The binder covered a largely helical surface, with adjoining loops, on an RNA polymerase sigma-70 region 2 domain-containing protein from a Verrucomicrobiota bacterium. All structures and outcomes here were computed, and no affinity was measured.

Target sequence, possibly a single domain: MDNHEQFTRRWTEAQPIVAGYINAVVADFQEAEDLLQNVAVILLRKFPEYDAQRPFVAWAIGIAKREVLMARRHHARNFLCYPTIAMDNKNVIDNRGHR

Starting nanobody: EVQLVESGGGLVQPGGSLRLSCAASGFTFSNYVMAWFRQAPGKEREFVAESQSGDPMFYGASVVGRFTMSRDDSKNTVYLQMNSLRAEDTAVYYCAAGDTLVGGSSFRYWGQGTLVTVSS

Co-folded model of the target and the binder:
Amino acid sequence: MDNHEQFTRRWTEAQPIVAGYINAVVADFQEAEDLLQNVAVILLRKFPEYDAQRPFVAWAIGIAKREVLMARRHHARNFLCYPTIAMDNKNVIDNRGHR
Amino acid sequence: EVQLVESGGGLVQPGGSLRLSCAASGFTFSNYVMAWFRQAPGKEREFVAESQSGDPMFYGASVVGRFTMSRDDSKNTVYLQMNSLRAEDTAVYYCAAGDTLVGGSSFRYWGQGTLVTVSS
């Protein structure tokens, strides 16, 4: 079984778990899908270095955690760069529980 | 400069319990994946458990349900609580650390190991 075939089998098994993690910590659906795609690309690129004695899903979750942290830092900088909406706008809905 | 020091190994009867500790120094503990491996004489090293700070724990199939890994980032220490010990758990137990931010899948730092013997 070549490296690409081995990777595809391992990723197919791990992907639901990785997606579940990302969706639990990233509210925006498109951002979560983009992060999942990035994780798959990183894992594929690094697969020749993969230590088979380590569970693949554990490695994959570690990469996903890193990618979520990087995305959160990017969002924080972007918020600081955006113009402030007027403070008297009391109609802004808290988006943690709403879309 | 990076050091991992295991302790808590010893002789225990089947069905008994032990708690291993691994004290780490020389790095920012919260950025590292911590793991336990074991190696019995004449066998390949076997994955036991893995923890990332604030994340789910992962266990090898041979120990799931009997071993519990925990982690205290404030003390730079990981623990392995081993319950219902069996003769096949006899091995040298190693603590390992890997930096997830470098992106490697392997563990760069290893301790010297602590011997666990399960015998009548």

Residues were numbered sequentially along each chain, without an antibody numbering scheme. Every mutation was in the binder, and each round was compared with the parent sequence, the best design up to that point. The starting nanobody could not be placed reliably on the target.

In round 1, the predicted interaction suffered with V33E+E50M. The pair added an acidic side chain to CDR1 and removed one from CDR2. Neither parent nor variant had a dependable pose, so contacts offered no explanation.

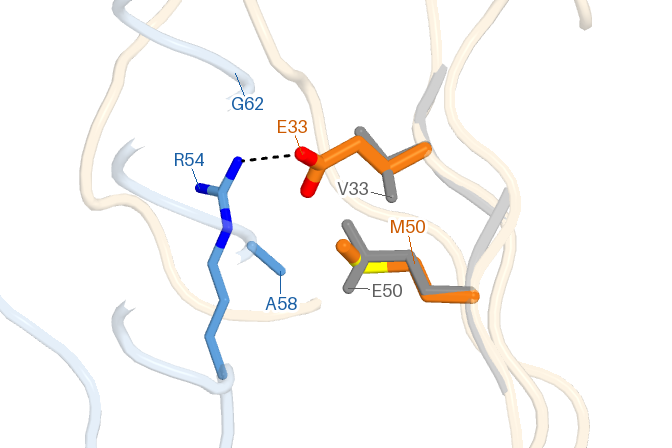
V33E+E50M near target R54, A58 and G62, with the old binder overlaid on the new pose; old side chains are gray, new ones orange and target residues blue. The close-ups each come from a single predicted structure, whose polar contacts are dashed; the text follows the consensus of the predictions, so the two can differ.

The predicted effect of E50I in round 2 was weaker binding. A branched hydrocarbon replaced the CDR2 carboxylate, but the placement remained too uncertain to show why this fared worse.

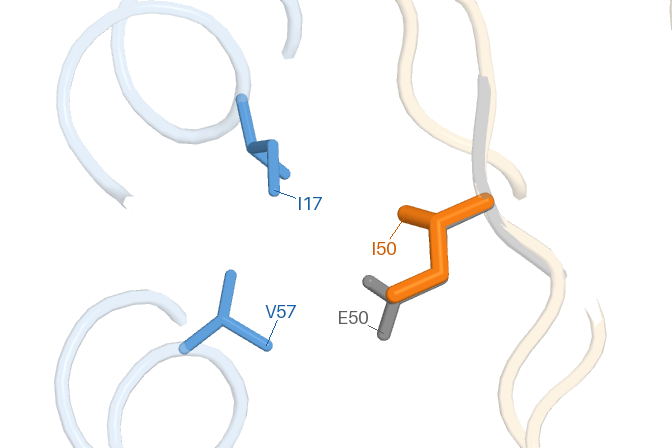
E50I near target I17 and V57, with the old binder overlaid on the new pose.

Round 3, Q52L+F107Y, was predicted to give a worse binder. It removed an amide from CDR2 and added a hydroxyl to a CDR3 ring, again without a trustworthy pose. The starting sequence remained the parent.

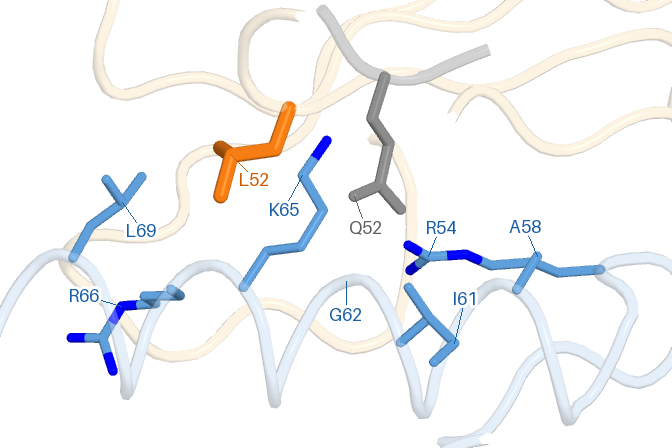
Q52L with target residues including A58, I61, G62 and K65.

Predicted affinity improved greatly after S53T+G103L in round 4, and a defined pose emerged. In CDR3, L103 packed against target I42, K46, I63 and R66, and its backbone hydrogen-bonded to target W59. In CDR2, the T53 backbone bonded to target K65. Leucine plausibly filled a patch of isoleucines and long lysine and arginine stems that glycine could not, although neither mutation was tested alone. Both entered the parent sequence.

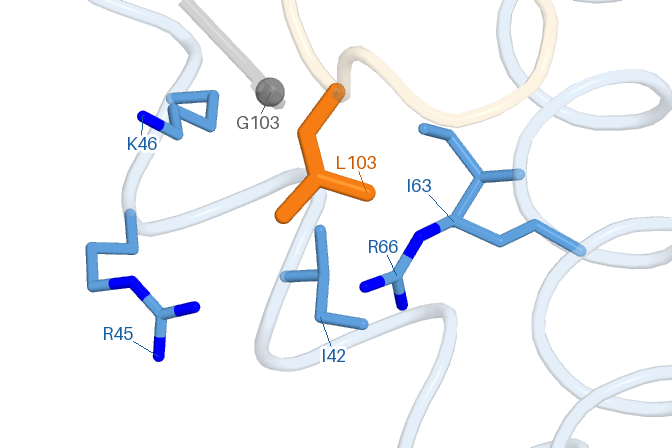
G103L with target I42, R45, K46, I63 and R66.

Once T100I+V102S was introduced into CDR3 in round 5, the modelled interaction strengthened. T100 had grazed target R66, whereas I100 lightly touched G62, R66 and L69. S102 brushed target I63 and R66, where valine had made no consistent contact. The pose moved, and binder P56 lost its packing on target I93. Such light contacts did not clearly explain the gain. Both mutations were kept.

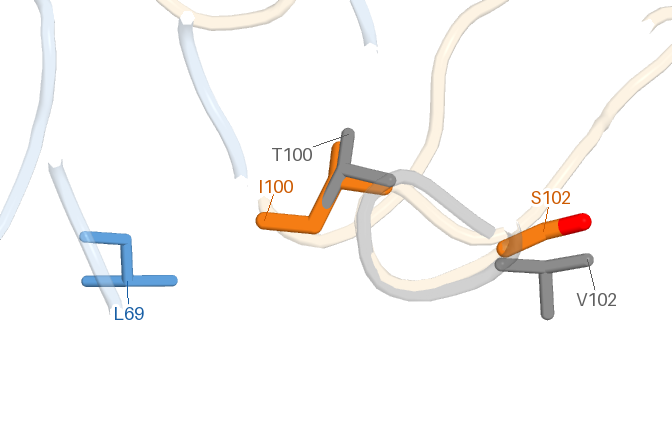
T100I+V102S near target L69, with the old binder overlaid on the new pose.

In round 6, the computed interaction suffered with T53F. Phenylalanine retained the backbone hydrogen bond to target K65 and added packing against it, but the pose shifted. The ring may have been too bulky for the earlier arrangement, and threonine stayed.

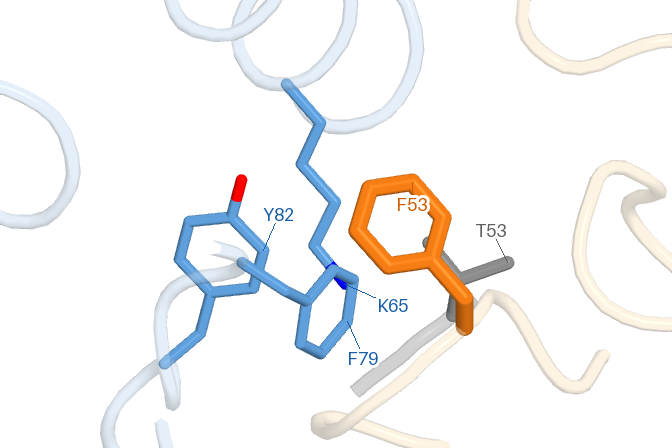
T53F with target K65, F79 and Y82.

The expected effect of G104S in round 7 was stronger binding. The glycine backbone in CDR3 had hydrogen-bonded to target W59; in an altered pose, serine only skimmed R54 and W59. These contacts did not account for the improvement, though serine may have usefully restricted the loop's flexibility. G104S was carried forward.

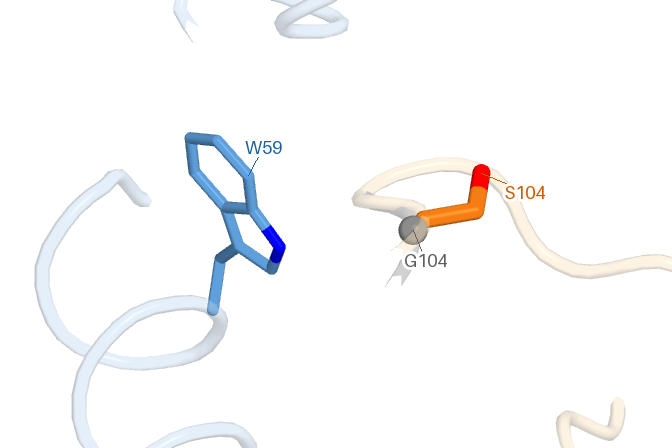
G104S beside target W59.

Round 8, T53F+L101T, produced a poorer predicted binder. The two positions kept their backbone hydrogen bonds to target K65 and R66, respectively, but binder P56 no longer packed on target I61. T53F had already been unfavorable alone, so the cost of the smaller, polar T101 in CDR3 was unclear.

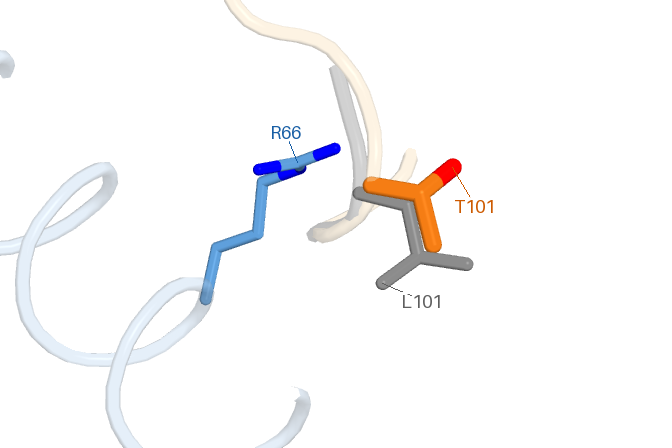
L101T beside target R66.

Expected affinity was reduced after Q52L+T53F in round 9. Q52 had hydrogen-bonded to the backbone of target A58 and packed on K65; leucine, which has no polar group, lay against I61 and G62 instead. F53 kept its backbone bond, and both it and binder I100 gained packing on K65, while binder D55 lost its backbone bond to that lysine. The added nonpolar contact apparently did not make up for the lost hydrogen bonds.

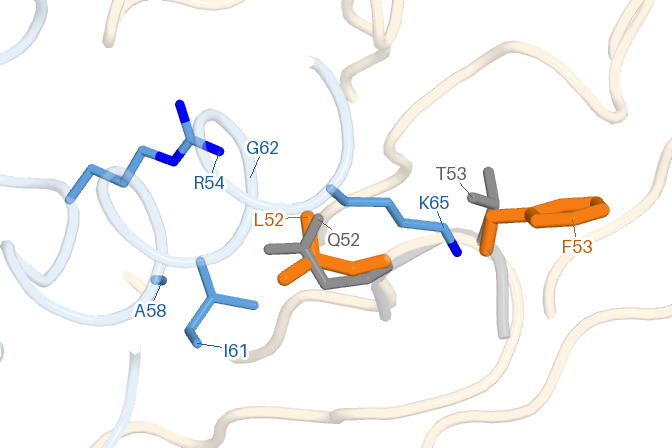
Q52L+T53F with target residues including A58, I61, G62 and K65.

Once L101I+F107L was introduced in round 10, the predicted interaction weakened sharply. I101 preserved the backbone bond to target R66, and binder S105 gained a hydrogen bond to the backbone of target E49. However, L107 only grazed target R54, against which phenylalanine had packed. An aromatic face suits arginine's flat, charged end, so losing the ring was a plausible cause, though branching close to the backbone at position 101 could also have contributed.

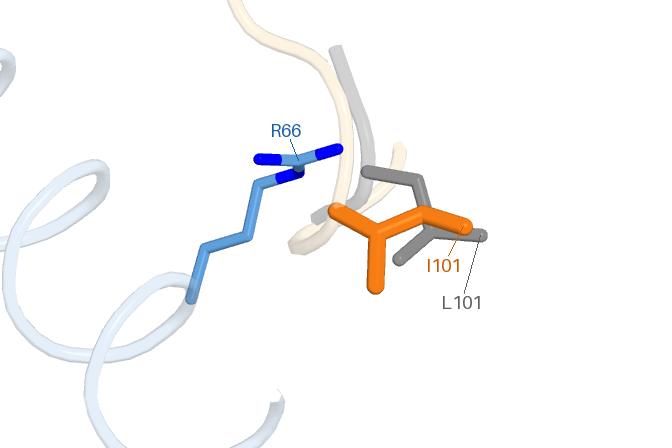
L101I beside target R66.

In round 11, the modelled interaction suffered severely with L101E+S105N, and no reliable pose remained. In the parent, L101 had bonded through its backbone to target R66. S105, also in CDR3, had packed on target Y50 and W59, hydrogen-bonded to the D51 backbone and used its own backbone to bond to R54. Either the new charge or the larger amide could have disrupted this arrangement.

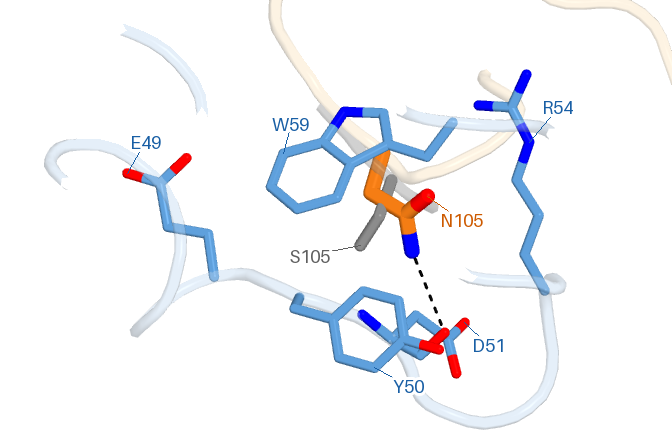
S105N with target E49, Y50, D51, R54 and W59.

The predicted effect of S105W in round 12 was much weaker binding. This mutation alone left the pose undefined, with none of serine's contacts to target Y50, D51, R54 or W59 reliably retained. The site appeared to suit a small hydroxyl-bearing side chain and to lack room for an indole.

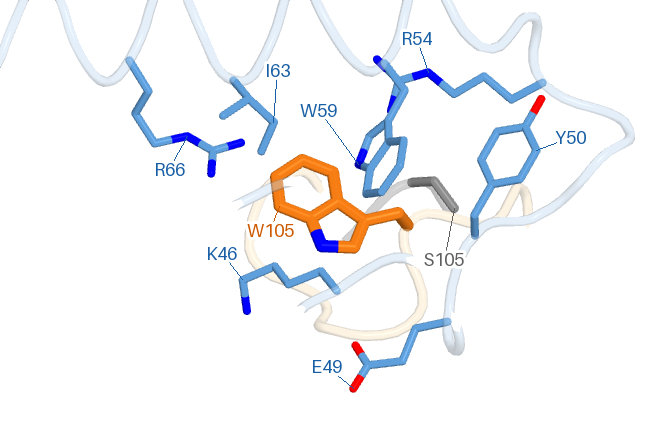
S105W with target residues including E49, Y50, R54 and W59.

Round 13, Q52T+I100W, was computed to yield a far worse binder. The shorter T52 lost glutamine's hydrogen bond to target A58 and scarcely reached K65. W100 packed on target R66 and L69, which isoleucine had only brushed. The pose shifted: binder S105 gained a bond to the target E49 backbone, but binder D55 lost its bond to K65 and L103 its packing on I63. Extra bulk at position 100 may have displaced other contacts, though its effect was not separated from that of Q52T.

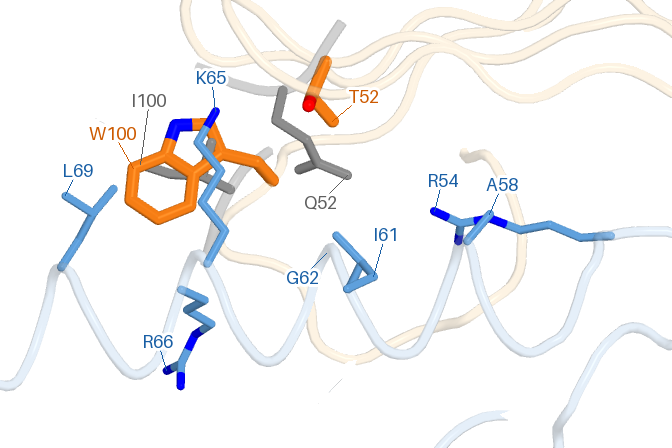
Q52T+I100W with target residues including A58, K65, R66 and L69.

Predicted affinity fell after D55E+L103Y in round 14. In CDR2, D55 had made a backbone bond to target K65 and packed on Y82; E55 exchanged these for a salt bridge and packing with K65. Y103 retained leucine's contacts and added hydrogen bonds to target R66 and E67. The pose moved, and binder S105 again bonded to the target E49 backbone. The contacts did not readily explain the decline, although exposed polar bonds often add little because they compete with water.

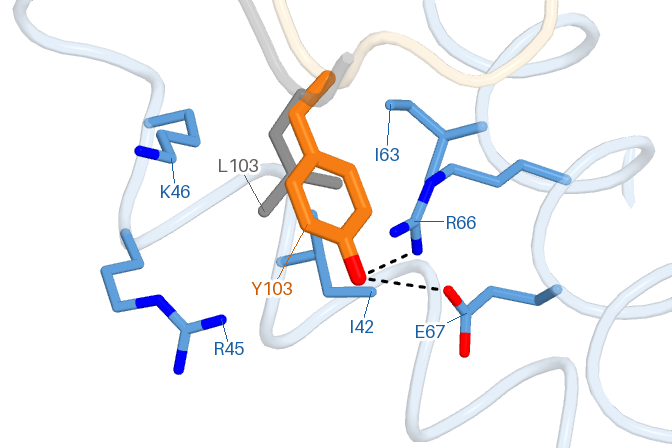
L103Y with target residues including I42, K46, I63, R66 and E67.

Once T53Y+S105K was introduced in round 15, the computed interaction weakened greatly and the pose became unreliable. The bond from T53 to target K65 and the S105 contacts around target Y50 and W59 could no longer be assigned. Both positions had already fared poorly with larger residues, so crowding at either was plausible.

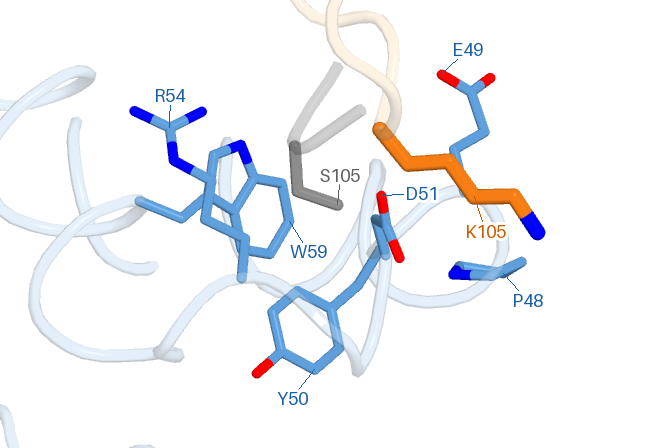
S105K with target residues including Y50, D51, R54 and W59.

In round 16, the predicted interaction suffered heavily with E50V+I100L, which also lacked a credible pose. Binder E50 had formed a salt bridge with target R54, which valine could not make, while I100 had only lightly touched target R66 and L69. Loss of the charge pair seemed the likelier cause, but the mutations were not tested separately.

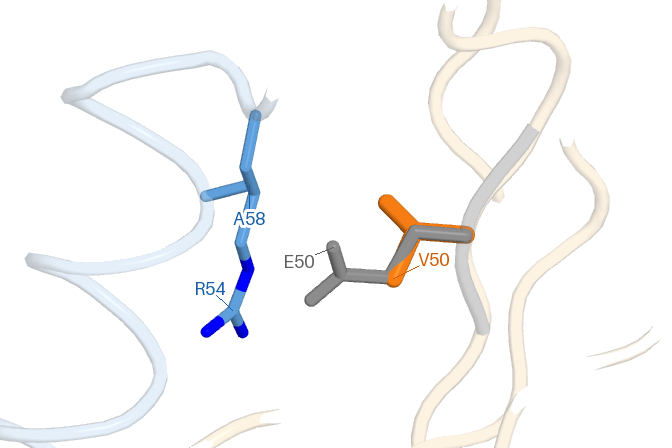
E50V near target R54 and A58, with the variant overlaid on the parent's pose.

The best design overall came from round 7 and carried S53T+T100I+V102S+G103L+G104S. It was predicted to bind far better than the starting nanobody, with moderate confidence in its interface.

Final sequence: EVQLVESGGGLVQPGGSLRLSCAASGFTFSNYVMAWFRQAPGKEREFVAESQTGDPMFYGASVVGRFTMSRDDSKNTVYLQMNSLRAEDTAVYYCAAGDILSLSSSFRYWGQGTLVTVSS

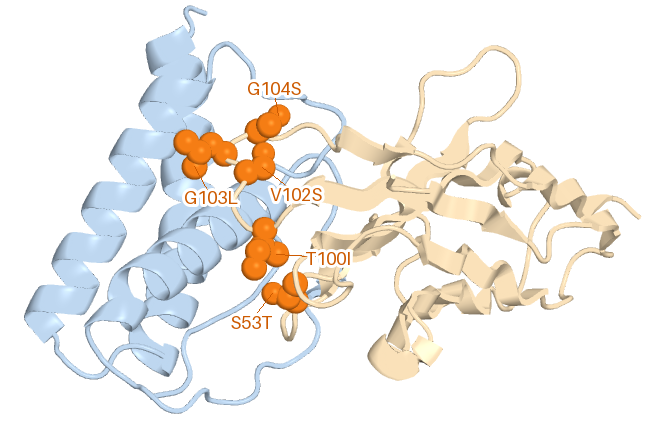
The final complex, with the target pale blue, the binder pale orange and side chains that differ from the start as orange spheres.

For this target, the predictions favored a leucine at binder position 103 against target I42, K46, I63 and R66, and a small serine at 105 beside target Y50 and W59. Target R54 was best met by the acidic E50 and aromatic F107. In CDR2, the favored design used the long amide of Q52 to reach the target A58 backbone, and the compact T53 and D55 to make backbone bonds to target K65. L101 bonded likewise to target R66, while I100, S102 and S104 made only light contact.

Positions that were never varied completed the modelled interface. Binder P56 and F58 covered the nonpolar patch around target I61, framework F47 packed on target P55, and framework R45 formed a salt bridge with target D51 and a hydrogen bond with Q53.

The predictions disfavored larger residues at 105 and aromatic rings at 53. With less certainty, since most evidence came from paired mutations, they also disfavored removing the charge at 50, the amide at 52 or the ring at 107, replacing L101, and enlarging 55, 100 or 103. Added contacts were often no advantage in the models when they came with a shifted pose or lost hydrogen bonds.